Researcher: The target is a surface-adhesin protein E-like domain-containing protein from a Burkholderiaceae bacterium.

Target sequence: MDLREVNVFVLSNYVFQTSSGEKSVLVRQRLDCNRGRYKILAFKSFSKTNAKGNMIISNGVSKGWLYIAPRTPDSILQKIVCSG

Starting nanobody, numbered sequentially: QVQLQESGGGLVQPGGSLRLSCAASGSTSGIYLMGWYRQAPGKQRELVAAIDLFDSTNYADSVKGRFTISRDNAKNTVYLQMNSLKPEDTAVYYCTAADYFVAREYWGQGTQVTVSS

Modelled complex:
């Protein structure tokens, strides 16, 4: 049986440097399209935009599944990723 | 957007304890890092403690062993347990949260902690 789970990378660029010196963060998610849930597998944060510069924080061990609430940014991501 | 509400500040004698709480509301699913900064009058704002979504913690050397940061995932709340308080801990304490969906860092309005006899 084919469970529709998709890996998604989200790269985010900060307009203003964070207090910890971050200008970008890269997050890897696993999206379970069939159950409407996701987990964050890892993130890395960086001192320049586009995952450039020095890596400030790098962590990853999933703690469990989170369920996607309607009309949230997570639900928009689910719609884009899971429709294809 | 995320709103952060701190509570638990106040006046306490040296050697006492306080527990700060920070409740996050709004679009909180993108928060990957929360923490506490403090600023005393005439001083630069400094990191006190931070915790990420994997419960990895980081503390300033000046509070290590006395302060503990923790999370309640079900409530989108972080706590700062402050023990063995000293006059030099007197400051406004700010909760912060970093979000990766909209790439913003959010700050609470701050809560005053005063350690004095």
């Amino acid at each position: 049986m084919d469970l529709r789970e998709v890996n998604v990378f989200v790269l985010s660029n900060y307009v203003f440097q964070t207090s910890s010196g971050e200008k970008s963060v890269l997050v890897r998610q696993r999206l379970d399209c069939n159950r409407g849930r996701y987990k964050i597998l890892a993130f890395k944060s960086f001192s320049k935009t586009n995952a450039k510069g020095n890596m400030i924080i790098s962590n990853g061990v999933s703690k469990g599944w989170l369920y996607i609430a309607p009309r949230t940014p997570d639900s928009i991501l689910q719609k884009i990723v899971c429709s294809g | 957007q995320v709103q952060l509400q701190e509570s638990g500040g106040g006046l306490v004698q040296p050697g006492g304890s306080l527990r700060l709480s920070c409740a996050a509301s709004g679009s909180t699913s993108g928060i990957y890092l929360m923490g506490w900064y403090r600023q005393a009058p005439g001083k630069q704002r400094e990191l006190v403690a931070a915790i990420d979504l994997f419960d990895s913690t980081n503390y300033a050397d000046s509070v290590k062993g006395r302060f503990t940061i923790s999370r309640d995932n079900a409530k989108n709340t972080v706590y700062l347990q402050m023990n063995s308080l000293k006059p030099e801990d007197t400051a406004v304490y700010y909760c912060t949260a970093a979000d990766y969906f909209v790439a913003r860092e959010y700050w609470g309005q701050g809560t005053q902690v005063t350690v004095s006899s």

Modeller: Every structure and binding outcome here is a computed prediction, not a measurement.

Researcher: Is a nanobody with Tyr32→Phe, Phe54→Glu and Ser56→Val predicted to bind more strongly?

Modeller: No, it appears to bind far more weakly. In the parent sequence, CDR1's Tyr32 hydrogen-bonds to target Tyr14, CDR2's Phe54 covers target residues including Ile40, Phe43 and Val61, and Ser56 grazes target Asn59. Removing a hydroxyl or putting charge against a hydrophobic surface could each hurt, but the variant has no reliable pose to examine.

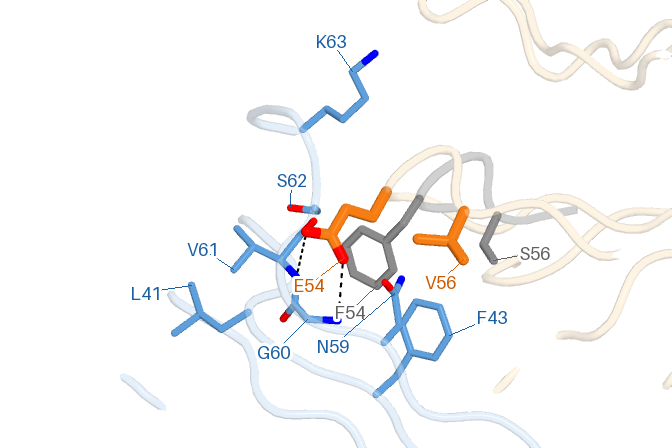
Phe54→Glu and Ser56→Val near target Phe43, Asn59 and Val61, with old side chains gray, new ones orange and target residues blue. The close-ups each come from a single predicted structure, whose polar contacts are dashed; the text counts only contacts that most of the models share.

Researcher: After Phe54→Thr, Tyr100→His and Arg104→Ala, does it bind more or less avidly?

Modeller: Less avidly, the prediction suggests. Besides losing Phe54, it replaces CDR3's Tyr100, which lies against target Val10, Val27 and Ile40. Arg104 only brushes target Tyr14. The new placement is uncertain, and no single mutation can be blamed.

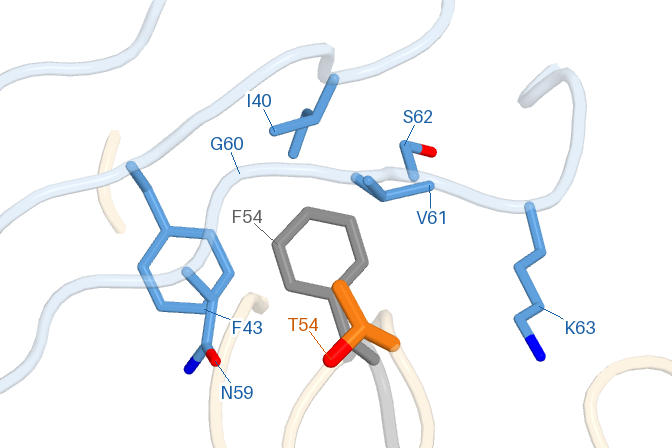
Phe54→Thr beside target Ile40, Phe43 and Val61.

Researcher: What happens if we go with Phe54→Arg alone?

Modeller: Predicted binding gets weaker. Arginine touches target Asn59 and hydrogen-bonds to the Gly60 backbone, but leaves the hydrophobic residues the ring covered. A long, positive side chain probably fits poorly here, near target Lys63.

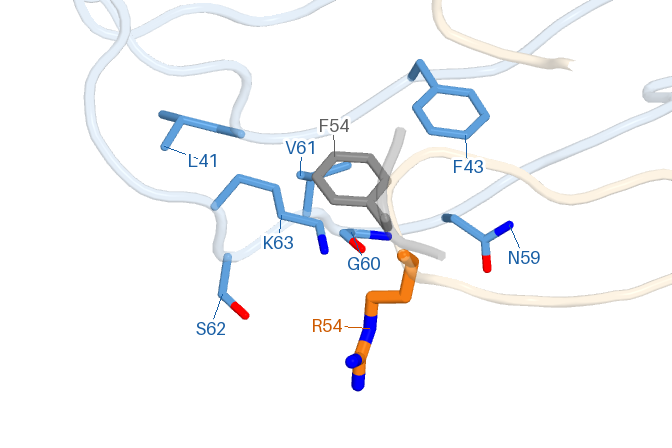
Phe54→Arg with target Asn59, Gly60 and Lys63.

Researcher: Is the Phe101→Leu variant predicted to bind more strongly?

Modeller: No, it appears comparable. In CDR3, Phe101 rests on the target's helical Pro73, Asp74 and Leu77. Leucine keeps only Pro73, while the nanobody's Phe54 picks up target Lys63. A smaller hydrophobic residue seems tolerable, and we keep the parent sequence.

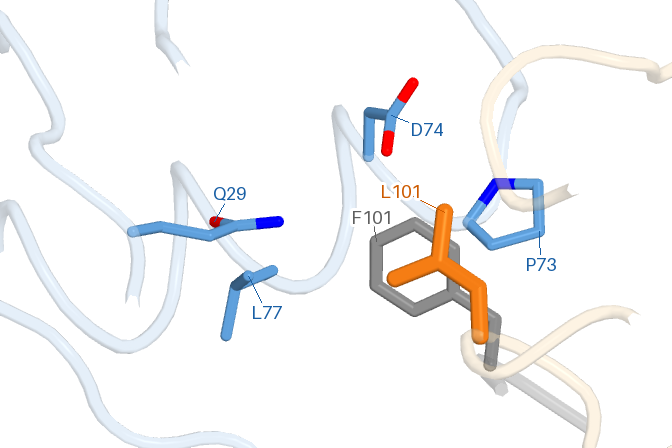
Phe101→Leu against target Pro73, Asp74 and Leu77.

Researcher: Does Arg104→Met make binding more or less avid?

Modeller: Apparently neither; modelled binding looks unchanged. Both side chains merely skim target Tyr14, so this CDR3 charge probably contributes little. Arg104 stays.

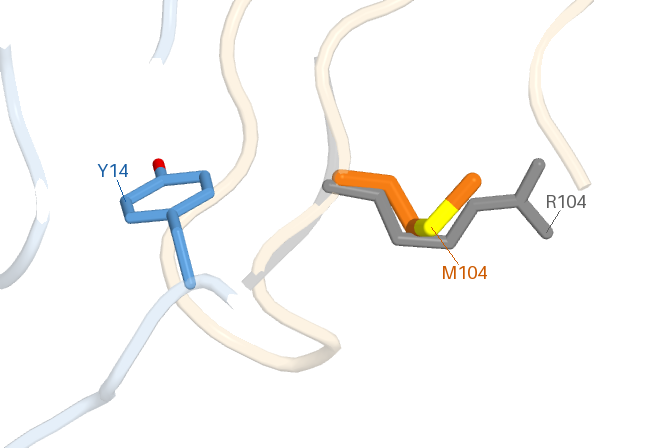
Arg104→Met near target Tyr14.

Researcher: What happens with Ser29→Asn?

Modeller: Predicted binding improves. This CDR1 position retains its hydrogen bond to target Asp74 and now reaches Leu66, plausibly because asparagine is longer yet still polar. The nanobody's Leu53, Phe54 and Phe101 also gain contact with target Phe43, Lys63 and Tyr38, respectively. This becomes the parent sequence.

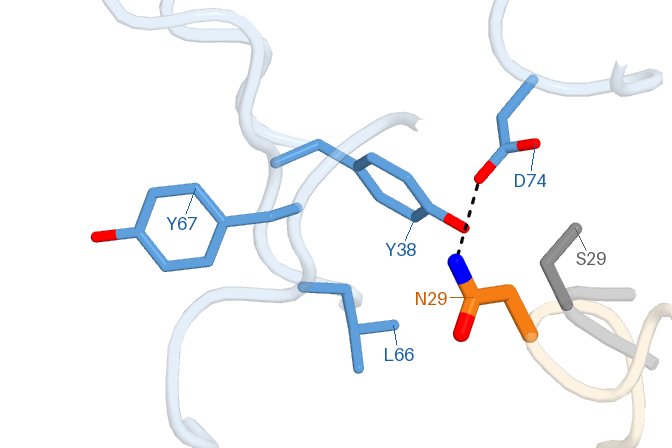
Ser29→Asn among target Leu66, Tyr67 and Asp74.

Researcher: Is the Tyr100→Gln variant predicted to bind more strongly?

Modeller: No, it appears much weaker. Glutamine preserves the backbone hydrogen bond to target Ser12, the bond to Gln29 and contact with Val27, but loses Val10 and Ile40. Since the hydrogen bonds survive, I infer that the ring's coverage of these hydrophobic strand residues matters more.

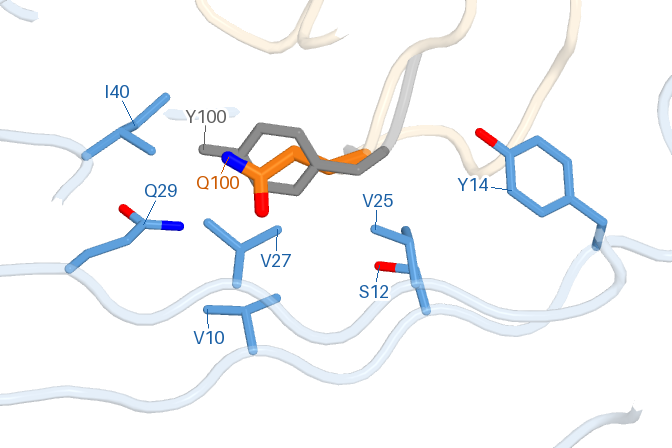
Tyr100→Gln over target Val10, Val27, Gln29 and Ile40.

Researcher: After Ala98→Arg, Tyr100→Phe and Phe101→Trp, is binding more or less avid?

Modeller: More avid, the prediction suggests. In CDR3, Ala98 hardly reached the target, whereas arginine forms a salt bridge with target Glu22 and hydrogen bonds to Ser19 and Ser20. Phe100 gives up target Gln29 and Val10 but holds Val27 and Ile40. The larger Trp101 takes up Val10 and Leu77 alongside Pro73 and Asp74. The nanobody's Asn29 loses its Leu66 and Asp74 contacts. All three mutations carry forward, and their individual shares are unknown.

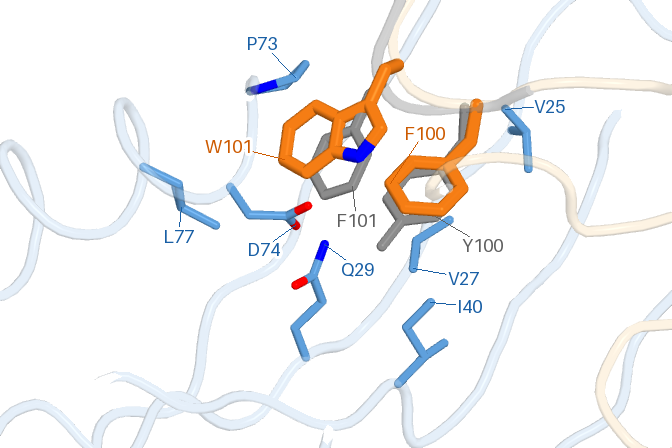
Tyr100→Phe and Phe101→Trp with target Val27, Ile40, Pro73 and Leu77.

Researcher: What happens if we go with Phe54→Gly?

Modeller: Predicted binding improves, although glycine only grazes the surface that phenylalanine covered. Elsewhere, the nanobody's Asn29 recovers target Leu66 and Asp74 and its Tyr32 meets Glu22, while two hydrogen bonds to target Ser19 disappear. The local contacts don't explain the gain; perhaps glycine lets CDR2 relax and the nanobody settle differently. Gly54 joins the parent sequence.

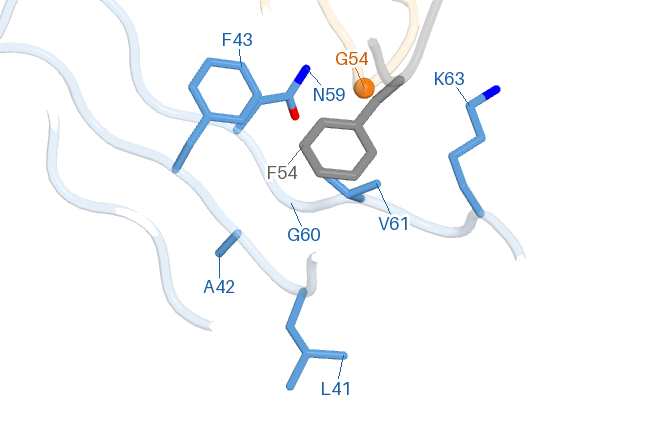
Phe54→Gly beside target Phe43, Asn59, Gly60 and Val61.

Researcher: Is the Asp52→Leu variant predicted to bind more strongly?

Modeller: No, it appears to bind more weakly. CDR2's Asp52 touches target Phe43 and hydrogen-bonds to Asn59. Leucine touches both but cannot make that bond, and it gains target Ile57 only as the nanobody's Leu33 loses it. The trade likely costs a polar contact for little new packing.

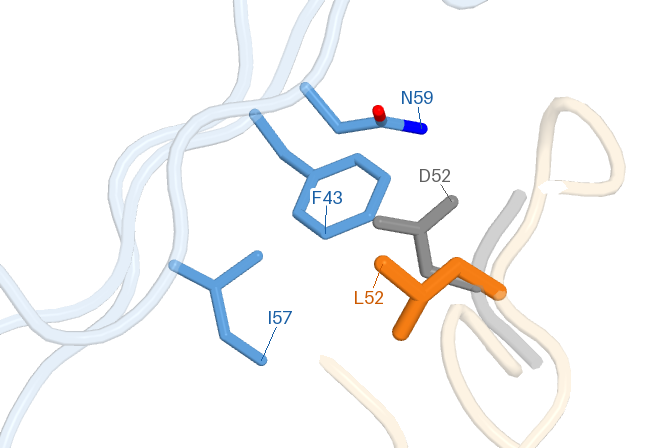
Asp52→Leu with target Phe43, Ile57 and Asn59.

Researcher: After Ala103→Asn, does it bind more or less avidly?

Modeller: Far less avidly, by prediction. CDR3's Ala103 sits against target Ser12 and Tyr14. Asparagine gains a hydrogen bond to the target's Phe16 backbone but leaves Ser12. The nanobody also loses Tyr32's bond to Tyr14, Arg98's packing against Glu22 and framework Tyr37's contact with Ser19. That spreading disruption suggests there is room only for a small side chain.

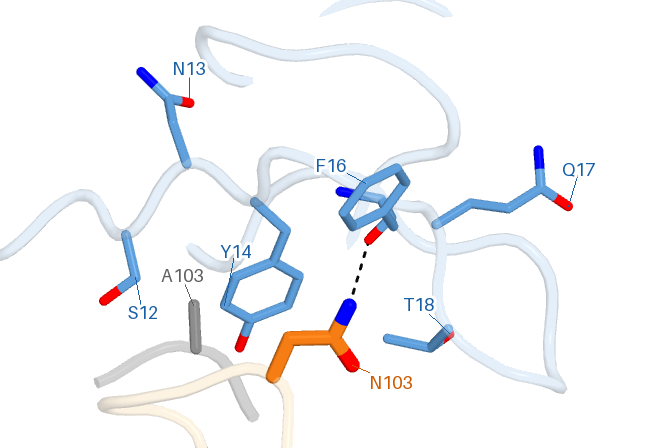
Ala103→Asn near target Ser12, Tyr14 and Phe16.

Researcher: What happens with Leu33→Lys, Ser56→Gly and Asp99→Tyr?

Modeller: Predicted binding gets weaker. CDR1's position 33 exchanges hydrophobic contact with target Ile57 for a hydrogen bond to Ser20. Glycine removes the bond Ser56 now makes to target Asn59, and CDR3's position 99 scarcely touches target Tyr14 either way. The nanobody's Tyr32 also loses its bonds to Tyr14 and Glu22. New bonds to target Ser19 evidently don't compensate, though the cause isn't isolated.

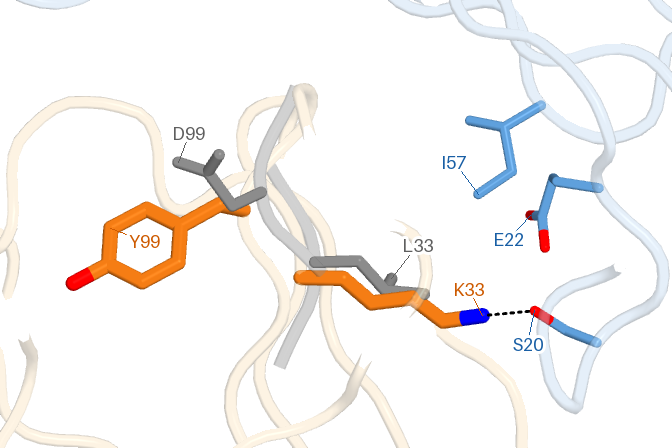
Leu33→Lys and Asp99→Tyr with target Ser20, Glu22 and Ile57.

Researcher: Is the Phe100→Gly variant predicted to bind more strongly?

Modeller: No, it appears far weaker. The backbone bond to target Ser12 remains, but packing against Val25, Val27 and Ile40 vanishes, and the nanobody's Trp101 loses a hydrogen bond to target Tyr38. As with glutamine, this points to a hydrophobic patch that needs a ring over it.

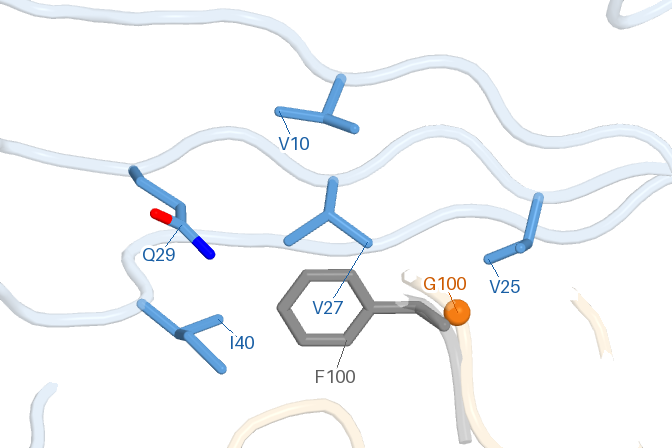
Phe100→Gly over target Val25, Val27 and Ile40.

Researcher: After Gly54→Gln, Phe100→Val and Ala103→Tyr, is binding more or less avid?

Modeller: Much less avid, the prediction suggests, with no trustworthy pose. Valine offers less surface for the target's hydrophobic patch, tyrosine may crowd target Ser12 and Tyr14, and glutamine restores bulk to CDR2. Any of these could contribute.

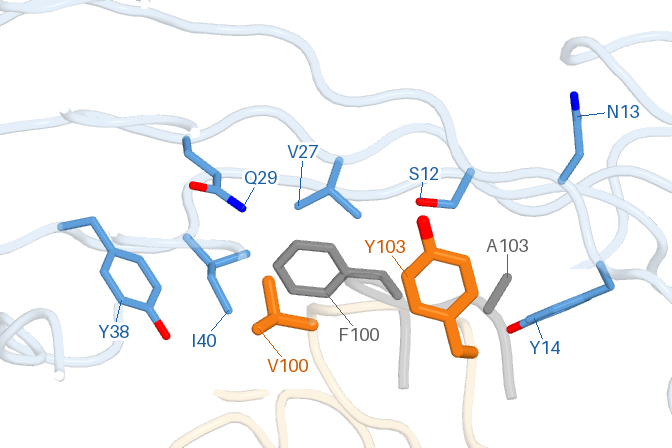
Phe100→Val and Ala103→Tyr near target Ser12, Tyr14, Val27 and Ile40.

Researcher: What happens if we go with Asp55→His?

Modeller: Predicted binding gets weaker. CDR2's Asp55 forms a salt bridge with target Lys63, whereas histidine just brushes Asn59. The negative charge probably matters, especially with the nanobody's framework Arg71 also close to that lysine.

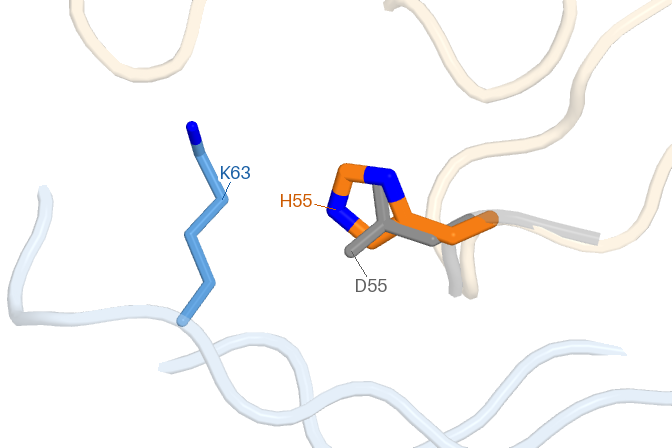
Asp55→His beside target Lys63.

Researcher: Is a variant with Asn29→Ile, Asp99→Ile and Glu105→Lys predicted to bind more strongly?

Modeller: No, it appears far weaker. Asn29 hydrogen-bonds to target Asp74 and the Tyr67 backbone, which isoleucine's side chain cannot do. CDR3's Glu105 hydrogen-bonds to target Ser19, and lysine reverses its charge; Asp99 makes little contact. Without a dependable pose, these explanations remain tentative.

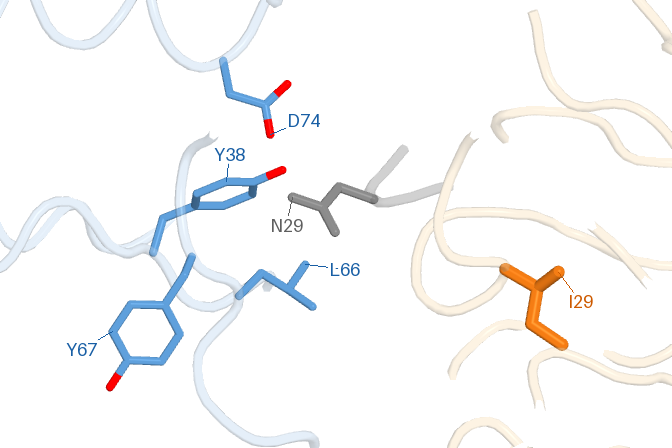
Asn29→Ile, with the variant laid onto the parent's pose, near target Leu66, Tyr67 and Asp74.

Researcher: Which design is best overall?

Modeller: The one carrying Ser29→Asn, Phe54→Gly, Ala98→Arg, Tyr100→Phe and Phe101→Trp. It is predicted to bind far better than the starting nanobody, with a confidently modelled interface.

Final sequence: QVQLQESGGGLVQPGGSLRLSCAASGSTNGIYLMGWYRQAPGKQRELVAAIDLGDSTNYADSVKGRFTISRDNAKNTVYLQMNSLKPEDTAVYYCTARDFWVAREYWGQGTQVTVSS

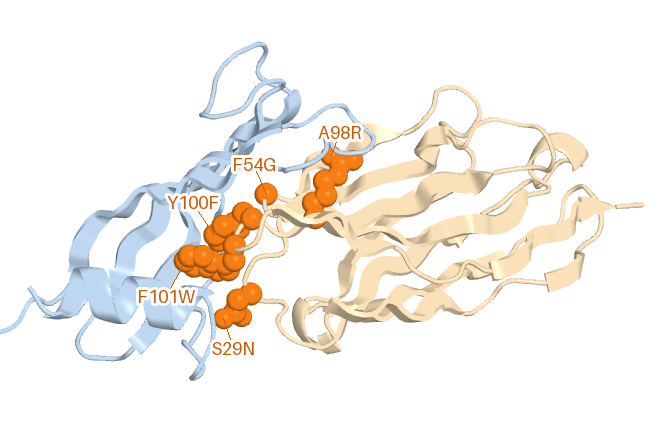
The final complex, target pale blue and nanobody pale orange, with side chains that differ from the start as orange spheres.

Researcher: What does this target want from a binder?

Modeller: The predictions favor an aromatic ring at binder position 100, over target Val25, Val27 and Ile40, with a hydrophobic neighbor at 101 against the Pro73–Leu77 helix. They favor small residues nearby and in CDR2: alanine at 103 and glycine at 54.

Around these, they favor matched polar partners: binder Asn29 for target Asp74, Asp52 for Asn59, and Asp55 for Lys63. Arg98 pairs with target Glu22, although it and Trp101 help only as part of a joint change, as far as these trials show. Binder Tyr32 and Glu105 also supply hydrogen bonds but are never varied alone, while position 104 tolerates losing its charge.

The predictions argue against stripping the ring from 100, enlarging 103, placing arginine at 54, or giving up the aspartates at 52 and 55.